# Minibinder mutations against a Spirochaetia BRCT domain

An arginine stands at the start of a helix in the target, a BRCT domain-containing protein from Spirochaetia, with a threonine-bearing strand nearby. Candidates against this surface derived from a 91-residue helical minibinder, each made by mutating the baseline, the best design up to that point. All structures and binding changes were computed, and none was measured.

Target sequence, possibly one domain of the protein: MESGEEYEPLFAGEVWSVTGSFETFNPRSLALKEIEKRGGRTTGTISGKTTHLLAGRGAGSKLQQAQSLGVIIVDEEQFLKLLEGE

Starting binder: SRDFIMRWVKEIKGYIAEVKASLKKLSPKIKKAIKELEKLLKKVEKLVNDGKIEDADWMLNKAWNVQDKLANLAFKALLREKAEEAAEQNN

Modelled complex:
């Protein structure tokens, strides 16, 4: 863990799931690491604990599940803008 | 990192258990996806143990693609089971 550096706890208290394919975050682990560096928790499922879904191409039923539970849907472009806002 | 990869292996194993627990019946397609996912997880573990962390990272990403496929199948199966339960309760 790098302290006092460029990583504000932007995602503190948030639980993110990631699904689908990405241009920048390929492999998908790159996005997961960025979320965790900024205080977010990551999960492989959509549940009542999930706050955000980072959805790439081909998201399928995870996108539908997230929408039905009121999970905030973020695409790759929006995610990049969030990271830039640091 | 090694810790990141192994944490996700554990999470995916937990997901498999959750799928098995949530459905009354596992279709052949679901059983096949589970076996494929389990096989990929074993490969990830071996690669980590061999110190091949970048290869393990790529293998884990393959596992996530299979997990997405399994999730789609499991969701559709759950909806079918709920519809069947509702039909049995009506008249």
């Amino acid at each position: 863990m790098e302290s006092g550096e460029e990583y504000e706890p932007l995602f503190a208290g948030e639980v993110w799931s990631v699904t689908g394919s990405f241009e920048t975050f390929n492999p998908r682990s790159l996005a997961l690491k960025e979320i965790e560096k900024r205080g977010g928790r990551t999960t492989g499922t959509i549940s009542g604990k999930t706050t955000h879904l980072l959805a790439g191409r081909g998201a399928g039923s995870k996108l539908q599940q997230a929408q039905s539970l009121g999970v905030i849907i973020v695409d790759e472009e929006q995610f990049l803008k969030l990271l830039e806002g640091e | 990192s090694r810790d990141f990869i192994m944490r996700w292996v554990k999470e995916i194993k937990g997901y498999i258990a959750e799928v098995k627990a949530s459905l009354k019946k596992l279709s052949p397609k679901i059983k096949k996806a589970i076996k494929e996912l389990e096989k990929l997880l074993k490969k990830v573990e071996k690669l980590v143990n061999d110190g091949k962390i970048e290869d393990a990272d790529w293998m884990l990403n393959k596992a996530w693609n299979v997990q997405d496929k399994l999730a789609n199948l499991a969701f559709k199966a759950l909806l079918r089971e709920k519809a069947e339960e509702a039909a049995e309760q009506n008249n």

## I12L

Under I12L, interaction with the target was predicted to be favoured. The starting binder could not be placed with confidence, and L12, in helix 1, made no lasting target contact, so any benefit was presumably indirect. This candidate became the baseline.

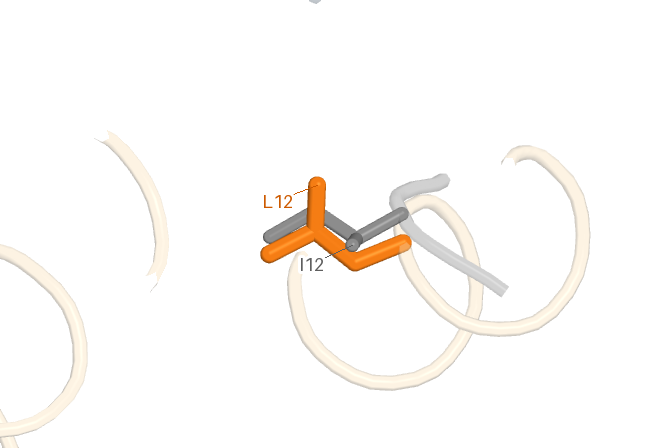
I12L, with no target residue close enough to draw; close-ups show old side chains in gray, new ones in orange and target residues in blue. Throughout, dashed lines are the polar contacts of just the one model drawn; the text goes by what most predictions agree on, which may be fewer bonds.

## S1W and Q67N

For predicted binding, S1W with Q67N was harmful. The binder's terminal S1 had only grazed target K33, while Q67 in helix 3 had rested against target G44 and hydrogen-bonded to its backbone. A shorter amide might not reach that far, but the candidate had no reliable pose, and either mutation could have been responsible.

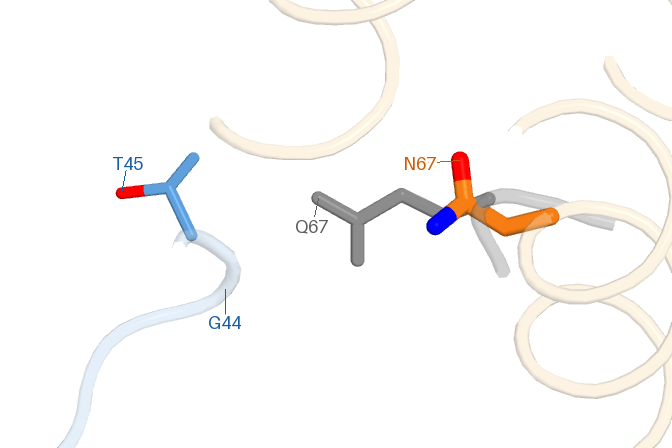
Q67N beside target G44 and T45.

## W8N and N72R

There was reason to expect that W8N with N72R made binding weaker. W8 in helix 1 had covered target L32, T42, T43 and G44, whereas the small, polar N8 only brushed L32. R72 in helix 3 kept N72's partner, target S61. The lost aromatic surface was the likelier cause, and new hydrogen bonds from binder E11 and E18 apparently did not compensate.

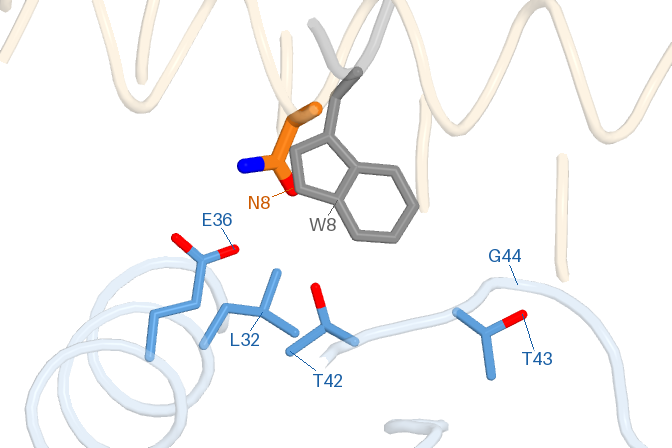
W8N with target L32, E36, T42, T43 and G44.

## W8F and D57W

With W8F and D57W together, modelled binding got worse. The first shrank the ring lying across target L32 and T42 to G44. The second put a bulky indole in helix 3, where D57 had hydrogen-bonded to target S29. No dependable pose emerged to separate their effects.

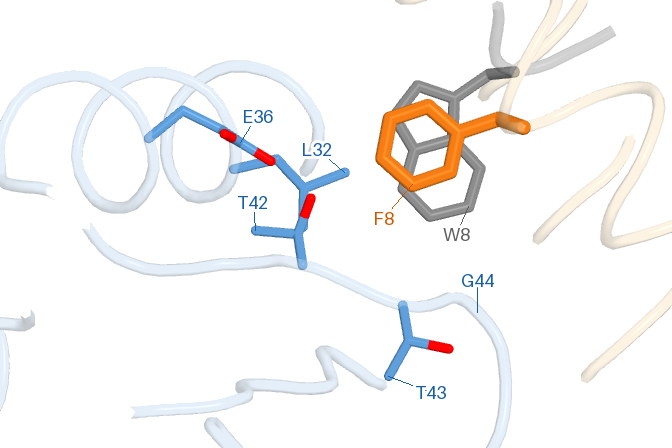
W8F with target L32, E36, T42, T43 and G44.

## Q67H

Q67H was predicted to be about indistinguishable from the baseline and was not kept. Histidine gave up the hydrogen bond to the backbone of target G44, only skimming G44 and K62, and binder N65 lost its bond to target R28. The contacts did not explain why this cost so little.

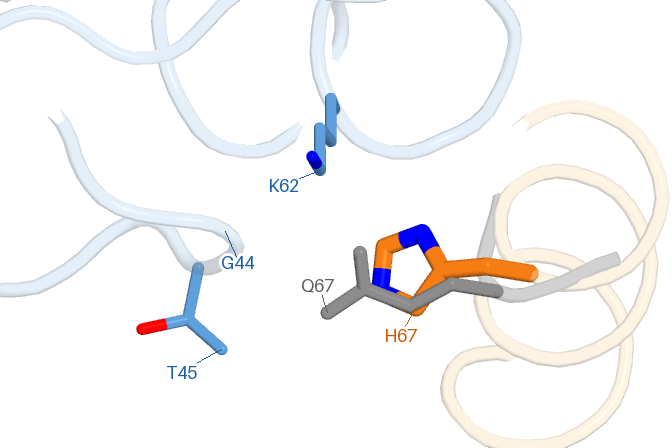
Q67H near target G44, T45 and K62.

## D57A

D57A was expected to weaken binding greatly. Alanine could not supply the aspartate's hydrogen bond to target S29, and the binder no longer had a well-defined placement. That bond may have helped to position this particular baseline.

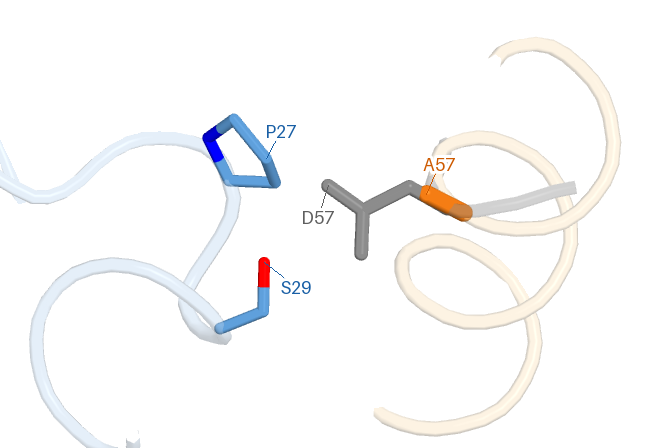
D57A beside target P27 and S29.

## I5Y and W64Y

Under I5Y and W64Y, interaction was predicted to be strongly favoured, and both entered the baseline. In helix 1, I5 had made no stable contact, but Y5 hydrogen-bonded to target K33. In helix 3, Y64 lay against target R28, S29 and L32, as the tryptophan had. Binder W8 and E11 also gained hydrogen bonds to target T42 and T43, respectively. The helix 1 side appeared better seated, although neither mutation could be credited alone.

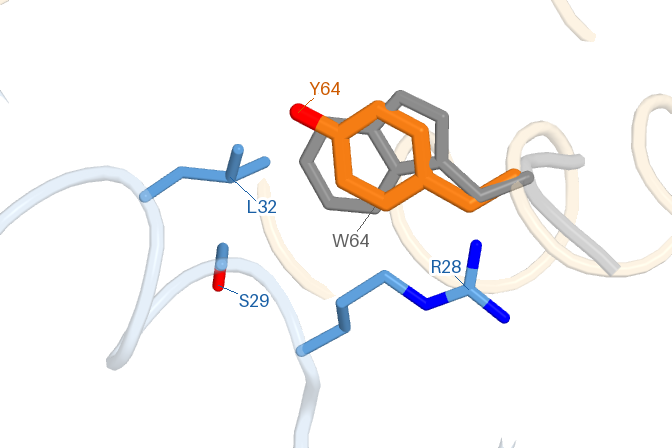
W64Y with target R28, S29 and L32.

## Y5L and R7Q

For predicted binding, Y5L with R7Q was very harmful. Leucine lacked the hydroxyl for bonding to target K33, and glutamine lacked the charge behind R7's salt bridge with target E36. The pose became uncertain, suggesting that at least one of these helix 1 links mattered.

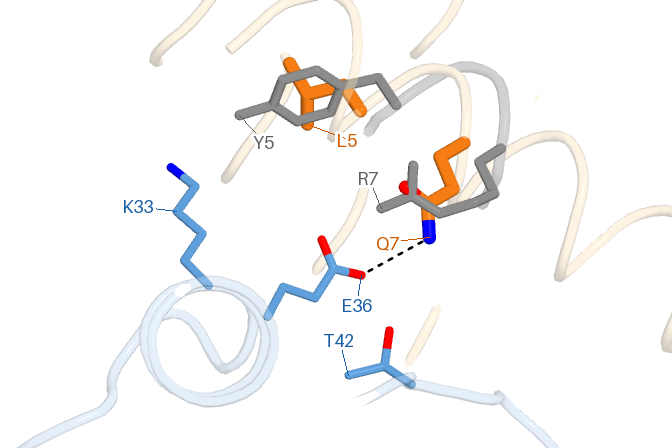
R7Q and Y5L near target K33, E36 and T42.

## D68E

The model gave reason to expect weaker binding from D68E. In helix 3, D68 had hydrogen-bonded to target T19 and the G20 backbone, and formed salt bridges with target R28 and K62. Glutamate kept all but the G20 bond, while binder N61 lost its bonds to target S29. The charge suited the site, but the extra methylene probably disturbed a close fit.

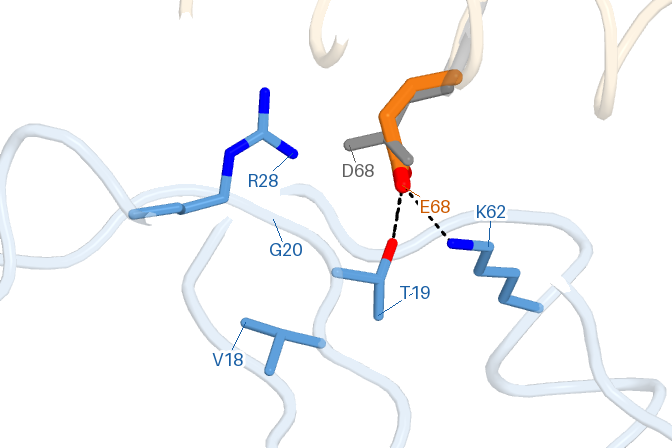
D68E among target V18, T19, G20, R28 and K62.

## N61E

With N61E, modelled binding got better, and the mutation was carried forward. N61 in helix 3 had touched target P27 and hydrogen-bonded to S29 and the R28 backbone. Glutamate gave up the S29 bonds, kept the rest, and added packing and a salt bridge with R28. Pairing with the arginine's positive charge plausibly outweighed the loss.

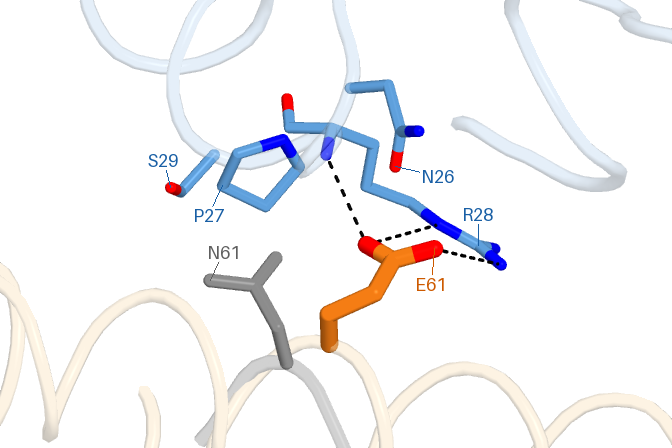
N61E with target N26, P27, R28 and S29.

## F4E

F4E was predicted to bind far more loosely than the baseline. F4 in helix 1 had nestled against target S29, L32, K33 and E36. Glutamate abandoned that packing and put a negative charge close to E36, where repulsion was likely. Binder W8 also shifted from target T42, T43 and G44 toward K33 and E36.

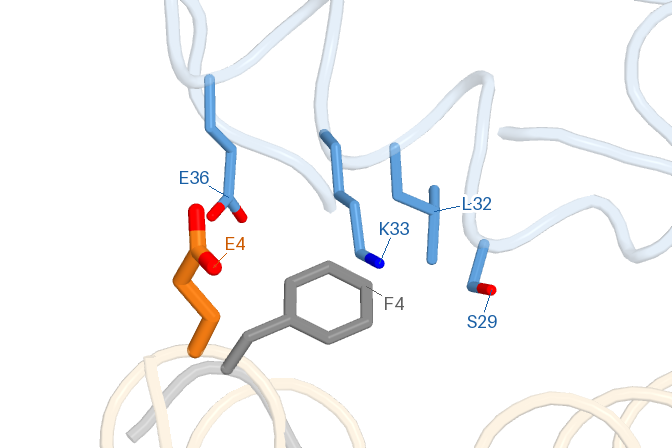
F4E facing target S29, L32, K33 and E36.

## F4V and E18I

F4V with E18I was expected to weaken binding sharply. V4 held none of the phenylalanine's contacts, and binder W8 again left target T42 to G44. Position 18, also in helix 1, only grazed target T45 before and after. The resemblance to F4E suggested that losing the ring was costly even without a charge clash.

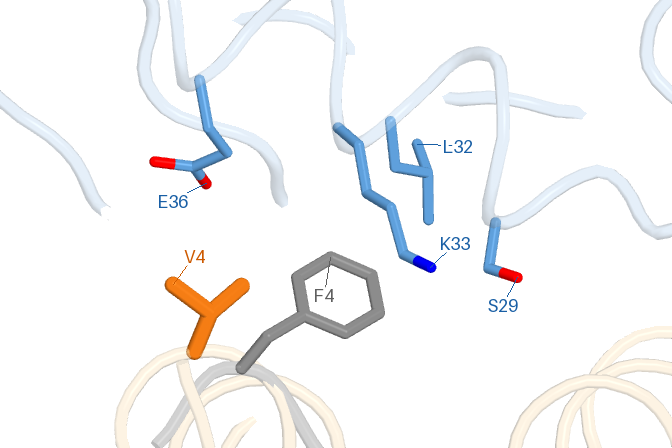
F4V facing target S29, L32, K33 and E36.

## W8N and F75L

Under W8N and F75L, interaction was predicted to be strongly disfavoured. N8 lost the tryptophan's broad packing and its hydrogen bond to target T42, and binder E11 let go of the target G44 backbone. In helix 3, L75 retained F75's contact with target S61 but not Q65. Both smaller side chains covered less of the target, so both may have contributed.

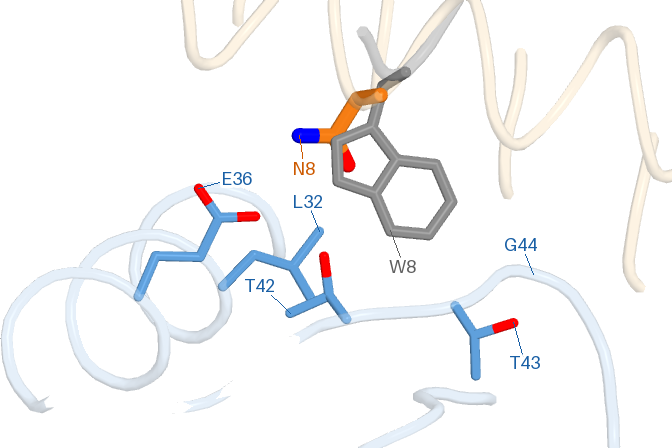
W8N with target L32, E36, T42, T43 and G44.

## D57A and A71N

For predicted binding, D57A with A71N was beneficial, and the pair joined the baseline. A57 gave up a hydrogen bond to target S29 and a salt bridge with K33, only brushing P27 and S29. In helix 3, N71 kept alanine's backbone hydrogen bond to target S61 and added bonds to S61 and Q65.

D57A alone had been very damaging in the earlier prediction. Either the new amide compensated, or the mutations adopted since then had made the aspartate dispensable.

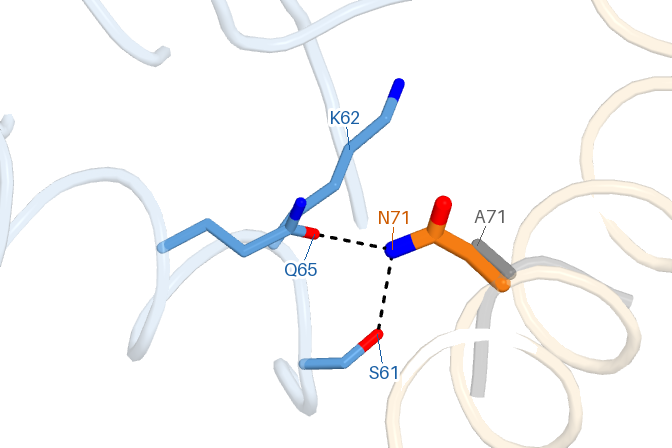
A71N beside target S61, K62 and Q65.

## D68Y

There was reason to expect that D68Y made binding much weaker. Tyrosine lost the aspartate's hydrogen bonds to target T19 and G20 and its salt bridge with R28. It lay instead along target G58, A59 and G60, bonding to the G58 backbone. The large, neutral ring seemed a poor substitute for a compact carboxylate.

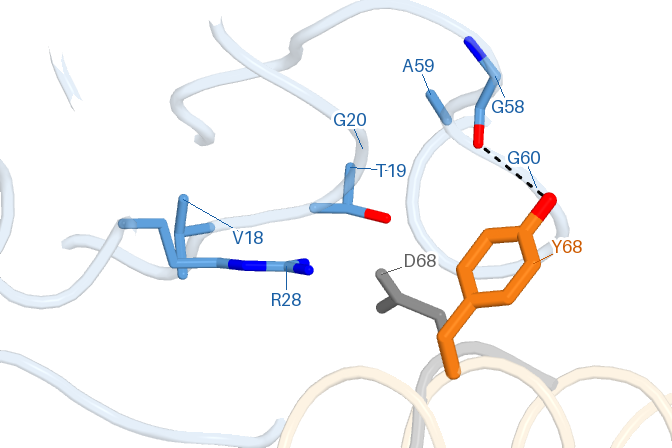
D68Y with target V18, T19, G20, R28, G58, A59 and G60.

## M59T

With M59T, modelled binding stayed about where it was, and the baseline was retained. Neither side chain at this helix 3 position made sustained contact with the target, which fitted the lack of effect.

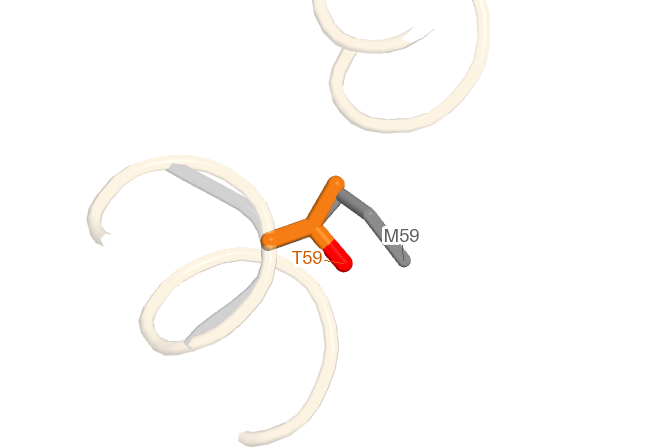
M59T, with no target residue near enough to draw.

## The resulting design

The best design carried I5Y, I12L, D57A, N61E, W64Y and A71N. Its interface was modelled with confidence, and its predicted binding was far better than the starting binder's.

Final binder: SRDFYMRWVKELKGYIAEVKASLKKLSPKIKKAIKELEKLLKKVEKLVNDGKIEDAAWMLEKAYNVQDKLNNLAFKALLREKAEEAAEQNN

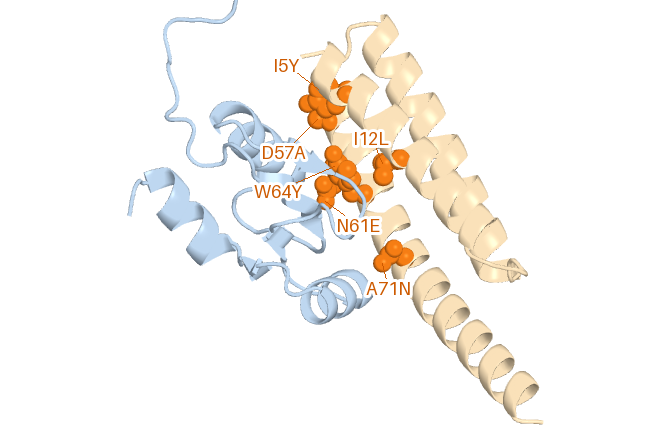
The final complex, with the target pale blue, the binder pale orange and side chains that differ from the start as orange spheres.

## What the predictions favoured

On helix 1, the predictions favoured large aromatics: F4 against the target helix around L32, and W8 bridging L32 and T42 to G44. Polar partners bordered them, with binder Y5 meeting target K33, R7 meeting E36, and E11 meeting T43 and G44.

On helix 3, they favoured acids around target R28: glutamate at binder position 61, and at 68 an aspartate short enough to fit against target T19 and G20. Binder Y64 and N65 also engaged R28, and W58 covered target N26 and P27. Further along, the amides N71 and N72 and the ring of F75 met the target helix carrying S61 and Q65, though none was tested alone.

The changes to avoid were smaller side chains at binder positions 4 and 8, an acid near target E36, a longer or aromatic residue at 68, and removing Y5 and R7 together. Position 57 accepted alanine only alongside other mutations, while histidine at 67 and threonine at 59 made little predicted difference.